# Designing a minibinder against a Streptomyces DUF6624 protein

The target is a DUF6624 domain-containing protein from Streptomyces, and the sequence used may be a single domain of it.

Target sequence: MSAVDADNVAWLQKVIEHLGWPGHTCVGMEAARAAWLIAQHADEHREFQERALVLLRAAVEAGEAESWQLAYLTDRCLIRWQESQLYGTQYRGAPLPIAEVEGLDERRAAVGLEPHAEYDARMRAL

The site is largely helical. It runs along the target's surface from V4 to L19, takes in the loop residue P22, and continues from C26 to H41. The starting binder was a 69-residue miniprotein that met this surface with two helices.

Starting binder: KSSLRELLEESEEFMKRMNENEEEEDEDENDPDFRIRRSIRKNLKRFYLFIVRKYEEEEEEEEEEEEEQ

Modelled complex:
Amino acid sequence: MSAVDADNVAWLQKVIEHLGWPGHTCVGMEAARAAWLIAQHADEHREFQERALVLLRAAVEAGEAESWQLAYLTDRCLIRWQESQLYGTQYRGAPLPIAEVEGLDERRAAVGLEPHAEYDARMRAL
Amino acid sequence: KSSLRELLEESEEFMKRMNENEEEEDEDENDPDFRIRRSIRKNLKRFYLFIVRKYEEEEEEEEEEEEEQ
Repeated sequence: MSAVDADNVAWLQKVIEHLGWPGHTCVGMEAARAAWLIAQHADEHREFQERALVLLRAAVEAGEAESWQLAYLTDRCLIRWQESQLYGTQYRGAPLPIAEVEGLDERRAAVGLEPHAEYDARMRAL
Repeated sequence: KSSLRELLEESEEFMKRMNENEEEEDEDENDPDFRIRRSIRKNLKRFYLFIVRKYEEEEEEEEEEEEEQ
């Protein structure tokens, strides 16, 4: 997995160098989702993952990426930065610690995610 | 032009490596990691086709501009 992840990251970095962050208009929704997936799993490539977060946020603001993708990547980086997350998207057997729990479902709804209890039920069934 | 051609060449090599890895991988439909890798491969193959199409469009545009001059 990590060798494949490194190859994916290196290739995507070249894509970004030539085309910028691959947004919906440029590459289509499926290819844009692939770019997000690579960044989401790039835990061993911190600088790239953090740069991708900045680029993805700009893409969402421009209507070129989905808000839920940004929520997932934000949580991934927050777990590394502060050992807690805001949207409850990251799991290791159970959800990793969630900050500001009282507002969780409001934050999730704002980015198009289902209530956390429903998501948690599906994740535990895996 | 030159930049997009370079990207296409790099992407062709990347696709070769990805296909080789897929052929060597043990399939396990119950393994979440396998399902994630399969999903990524499918979407990346579509991404590669987009790069090819983009490159072909730039070649056509440059040919039309040269003919108009």

All structures and binding outcomes here were computed, and none was measured in an assay. Each mutant was made from the best design so far, called the baseline, and compared with it. Replacements always refer to the binder.

## 1. L7->H

L7->H was predicted to destabilize the complex severely. In helix 1, the leucine had rested against the target's K14, V15, H18 and L19, and with histidine the binder could not be placed reliably. A polar ring is probably a poor match for a patch that offers aliphatic side chains and the hydrocarbon stem of a lysine.

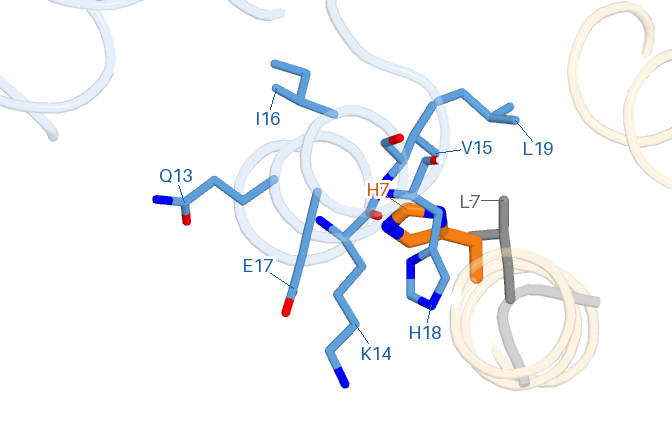
L7->H laid onto the earlier pose near target K14, V15, H18 and L19, with the old side chain gray, the new one orange and target residues blue. The close-ups each come from a single predicted structure, whose polar contacts are dashed; only those that persist from model to model count as bonds in the text.

## 2. K42->R

Predicted stability was essentially unchanged by K42->R, and the baseline stayed. Neither side chain made a consistent contact from this helix 2 position, and the exchange preserved the positive charge.

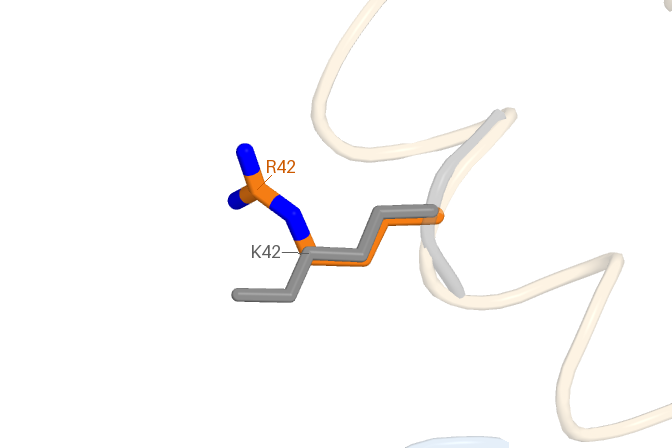
K42->R, with no target residue near enough to be drawn.

## 3. E6->N and E10->Q

Together, E6->N and E10->Q were predicted to destabilize the complex. In helix 1, E6 had only grazed the target's H18, whereas E10 had lain against the target's K14 and formed a salt bridge with it. The mutant's binding geometry was uncertain. Losing the charge pair is a plausible cause, although the two replacements cannot be separated here.

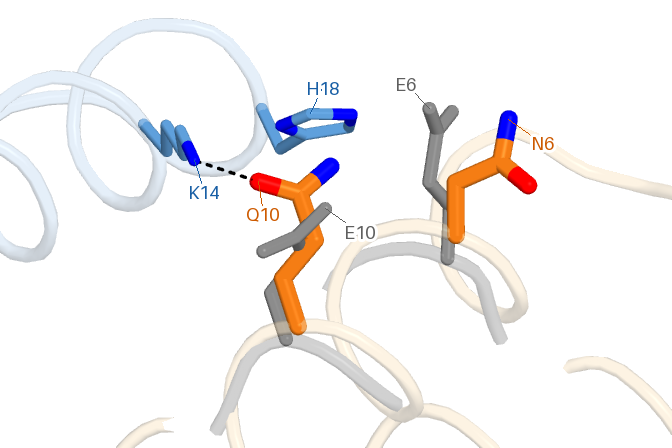
E6->N and E10->Q beside target K14 and H18.

## 4. L7->Y

With L7->Y, the prediction was a less stable complex. The leucine's fit against target K14, V15, H18 and L19 gave way to no dependable arrangement. Tyrosine cost less than histidine, perhaps because it offers more nonpolar surface, but both results suggest that a flat ring suits this spot less well than a branched aliphatic chain.

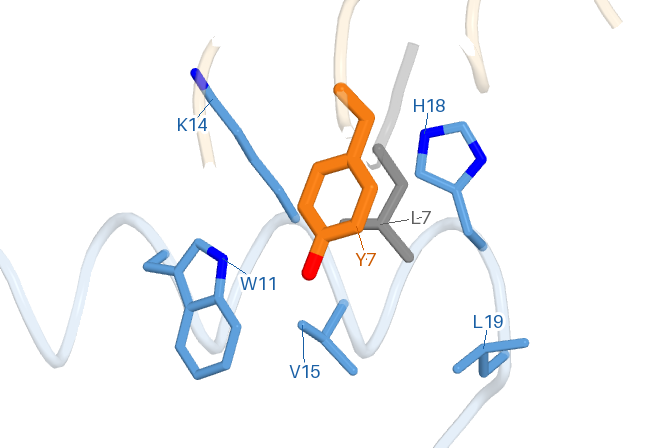
L7->Y among target W11, K14, V15, H18 and L19.

## 5. E10->K

The charge reversal E10->K was predicted to destabilize the complex. It removed the salt bridge to the target's K14, and the model no longer settled on a clear binding mode. A lysine facing another lysine would be expected to repel it, which supports keeping an acid here.

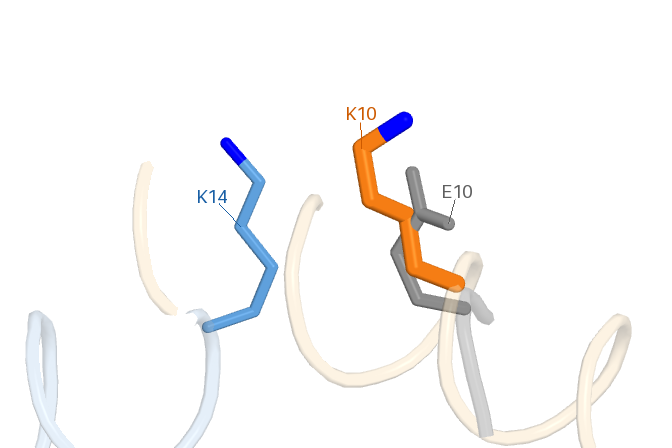
E10->K next to target K14.

## 6. S3->A

S3->A left predicted stability about level and was not kept. In the loop before helix 1, the serine had hydrogen-bonded to the target's H18 through both its backbone and its side chain. Alanine retained the backbone bond, so the hydroxyl seemed dispensable.

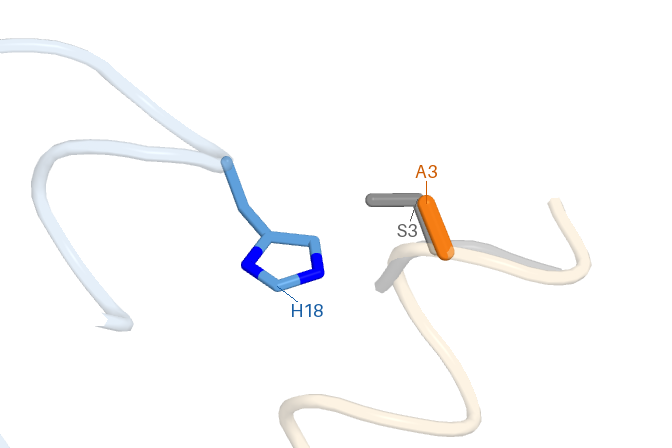
S3->A beside target H18.

## 7. E10->Q and L44->A

Combining E10->Q with L44->A was predicted to destabilize the complex. Binder Q10 only brushed the target's K14, without a salt bridge. In helix 2, alanine gave up the leucine's contacts with target W11, A34 and I38.

The binder also shifted. Its I40, N43 and F47 parted from target L37, A34 and V15, respectively, while its L4 reached target L19 and its I36 reached target L37. Binder D33 came near the like-charged target D5. Both the lost charge pair and the lost hydrophobic bulk may have contributed.

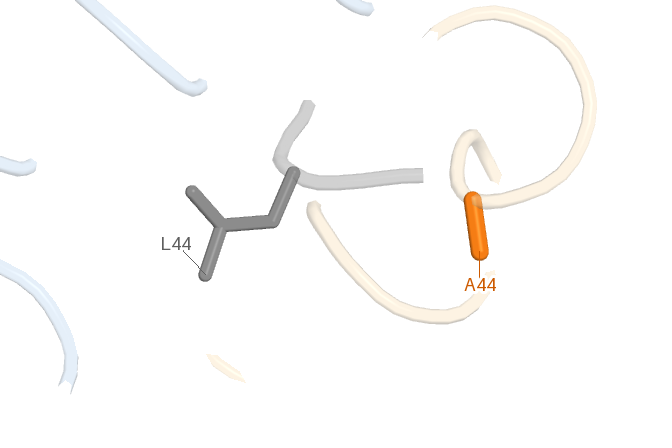
L44->A with the old binder laid onto the new pose, and no target residue close enough to be drawn.

## 8. F14->K

F14->K had no appreciable effect on predicted stability, so the phenylalanine stayed. Both residues reached from helix 1 to the target's D7, N8 and W11. Lysine added a salt bridge to D7 and a hydrogen bond to N8, while binder L44 lost touch with target I38. The polar gains may simply have offset the loss of aromatic and hydrophobic packing.

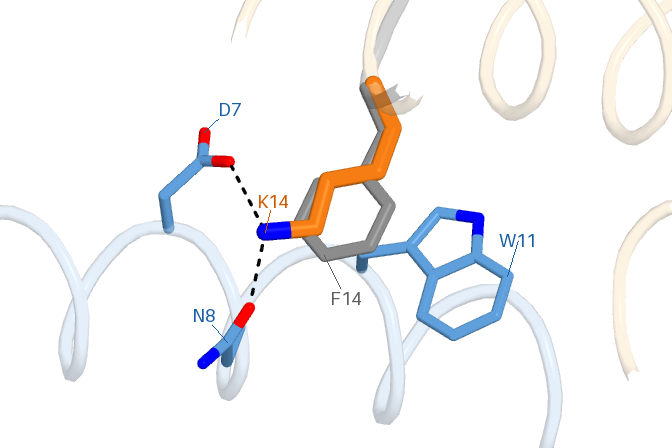
F14->K against target D7, N8 and W11.

## 9. E6->Q

The complex was predicted to be about as stable with E6->Q, which was not carried forward. The glutamate's marginal contact with target H18 disappeared at no evident cost. This points toward position 10 as the problem in mutant 3, though asparagine at position 6 was never tested alone.

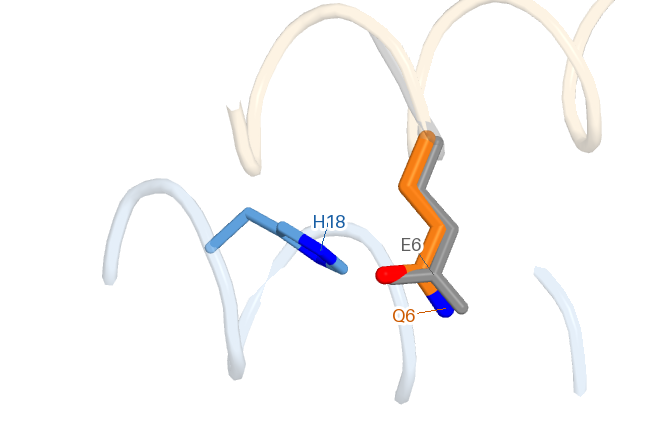
E6->Q near target H18.

## 10. N43->E and L44->R

The pair N43->E and L44->R was predicted to destabilize the complex. These helix 2 neighbors had covered the target's A34, with the leucine also meeting target W11 and I38. The mutant had no trustworthy placement. Burying charges against this nonpolar surface would probably be costly, but either replacement could have been responsible.

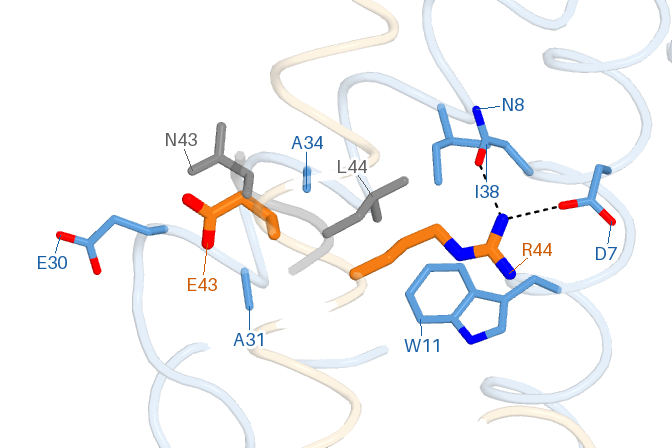
N43->E and L44->R near target W11, E30, A31, A34 and I38.

## 11. R17->M

A large predicted destabilization followed R17->M. The helix 1 arginine had lain alongside the target's D7 and formed a salt bridge with it, and the methionine mutant could not be positioned with confidence. Methionine is long and flexible but uncharged, so the result suggests that the charge pair was an important anchor.

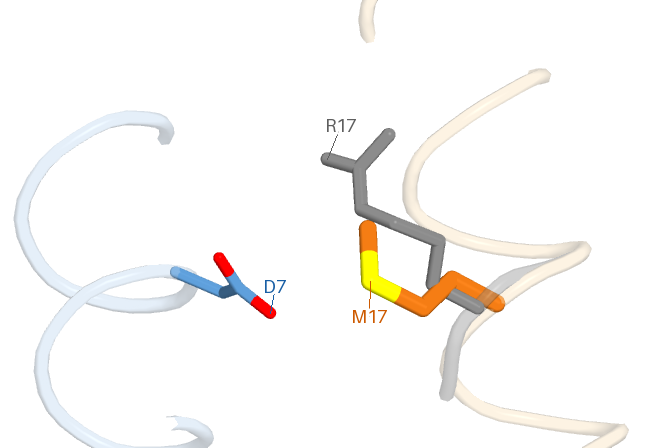
R17->M opposite target D7.

## 12. S3->R and L4->T

S3->R with L4->T was predicted to destabilize the complex. Arginine traded the serine's hydrogen bonds to target H18 for a looser nonpolar contact there and a hydrogen bond to the backbone of target E17. At the start of helix 1, threonine lost the leucine's light contact with target H18 and L19. The new bond apparently did not compensate, though neither replacement was isolated.

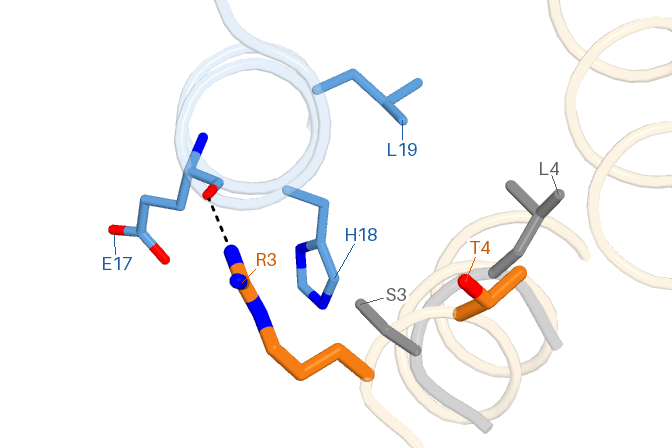
S3->R and L4->T beside target E17, H18 and L19.

## 13. S39->A and F50->Y

S39->A and F50->Y, both in helix 2, were predicted to stabilize the complex, and this mutant became the baseline. Alanine skimmed the target's L37 much as serine had. Tyrosine kept the ring against target C26 and V27 and added a hydrogen bond to the C26 backbone. Elsewhere, binder L4 settled against target L19, and binder S11 lost its packing with target W11.

The new hydrogen bond could explain the gain, but so could alanine's greater tendency to form helices.

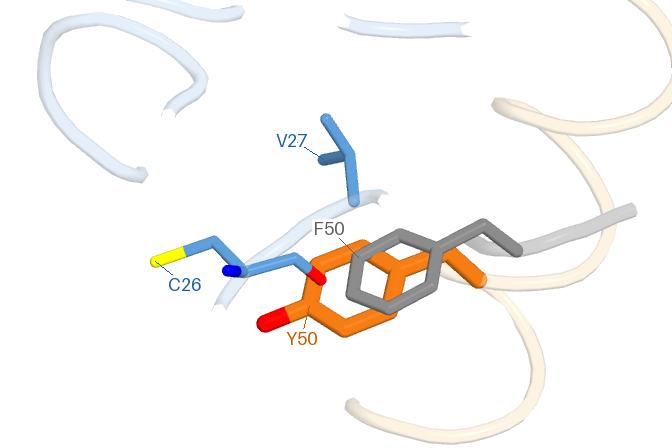
F50->Y at target C26 and V27.

## 14. F47->I

F47->I was predicted to stabilize the complex and was carried forward. From helix 2, phenylalanine had spanned the target's W11, V15, P22, V27 and A31, while isoleucine kept only W11, V15 and V27. However, binder S11 and M15 now nestled against target W11, as binder I36 lost contact with target H41. The smaller side chain may have let helix 1 fit more closely around the tryptophan.

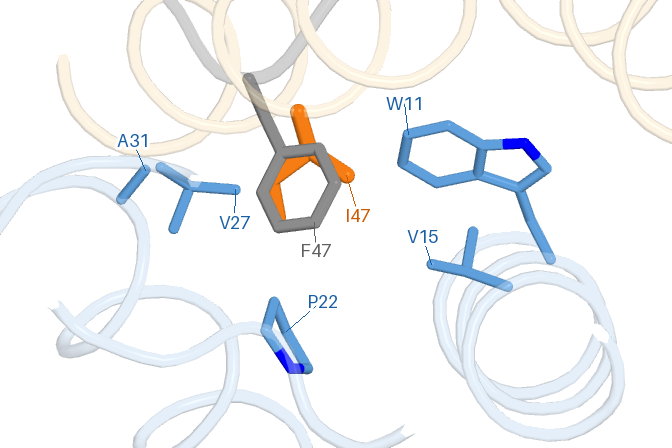
F47->I amid target W11, V15, P22, V27 and A31.

## 15. N43->G

The prediction for N43->G was a more stable complex, making it the next baseline. Asparagine had by now been resting against the target's E30 and A31, whereas glycine made only faint contact with these and A34. Binder I36 regained target H41, I40 reached target I38, and K42 met target E30, although binder K54 left target L19. Glycine usually weakens a helix, but removing the side chain may have allowed helix 2 to sit closer to the target.

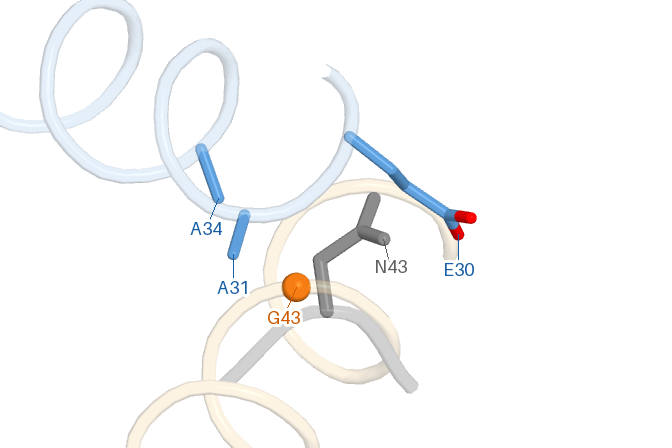
N43->G facing target E30, A31 and A34.

## 16. R46->K

R46->K made little difference to predicted stability, and the arginine was retained. Lysine preserved the salt bridge from helix 2 to the target's E30 but lost the arginine's packing against it. Positive charge seemed to matter more than the shape of the side chain.

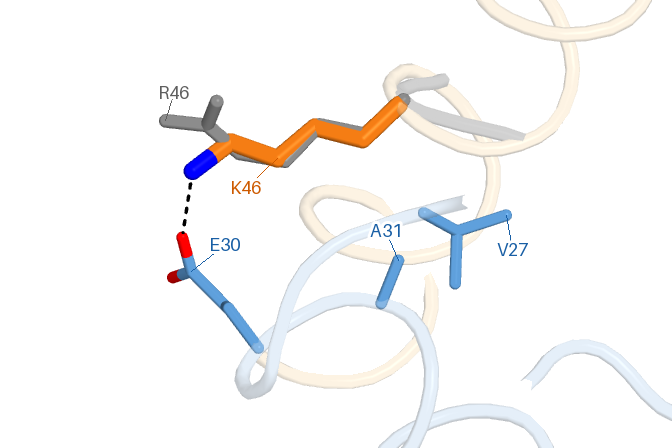
R46->K near target V27, E30 and A31.

## The resulting design

The best design was mutant 15, carrying S39->A, N43->G, F47->I and F50->Y. Its complex was predicted to be far more stable than the starting one, and its interface was modelled with confidence.

Final binder: KSSLRELLEESEEFMKRMNENEEEEDEDENDPDFRIRRAIRKGLKRIYLYIVRKYEEEEEEEEEEEEEQ

In this model, binder I47 also reached target P22 and A31, and binder K42 formed a salt bridge with target E30. Binder Y50 lay against target L19, C26 and V27, but its hydrogen bond was no longer seen.

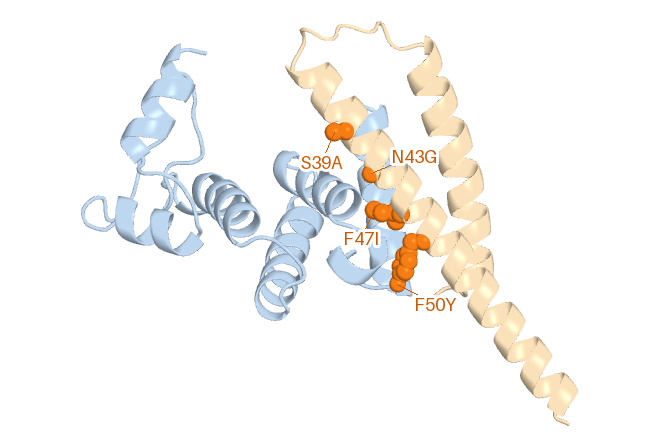
The final complex, with the target pale blue, the binder pale orange and side chains that differ from the start as orange spheres.

## What this target wants from a binder

The predictions favor a hydrophobic center around the target's W11 and V15. Binder position 7 did best with leucine, and position 47 preferred isoleucine to phenylalanine. Leucine is also the safer choice at binder position 44, although it was only replaced in pairs. Binder position 14 accepted phenylalanine or lysine.

Around this center, the predictions favor complementary charges: arginine at binder position 17 for target D7, glutamate at 10 for target K14, and arginine or lysine at 46 for target E30. They also favor glycine at binder position 43, and alanine at 39 together with tyrosine at 50.

The changes to avoid, by these predictions, are histidine or tyrosine at binder position 7 and loss of the charge at 10 or 17. Shrinking binder L44, placing charges at 43 and 44 together, and combining arginine at 3 with threonine at 4 also look unfavorable.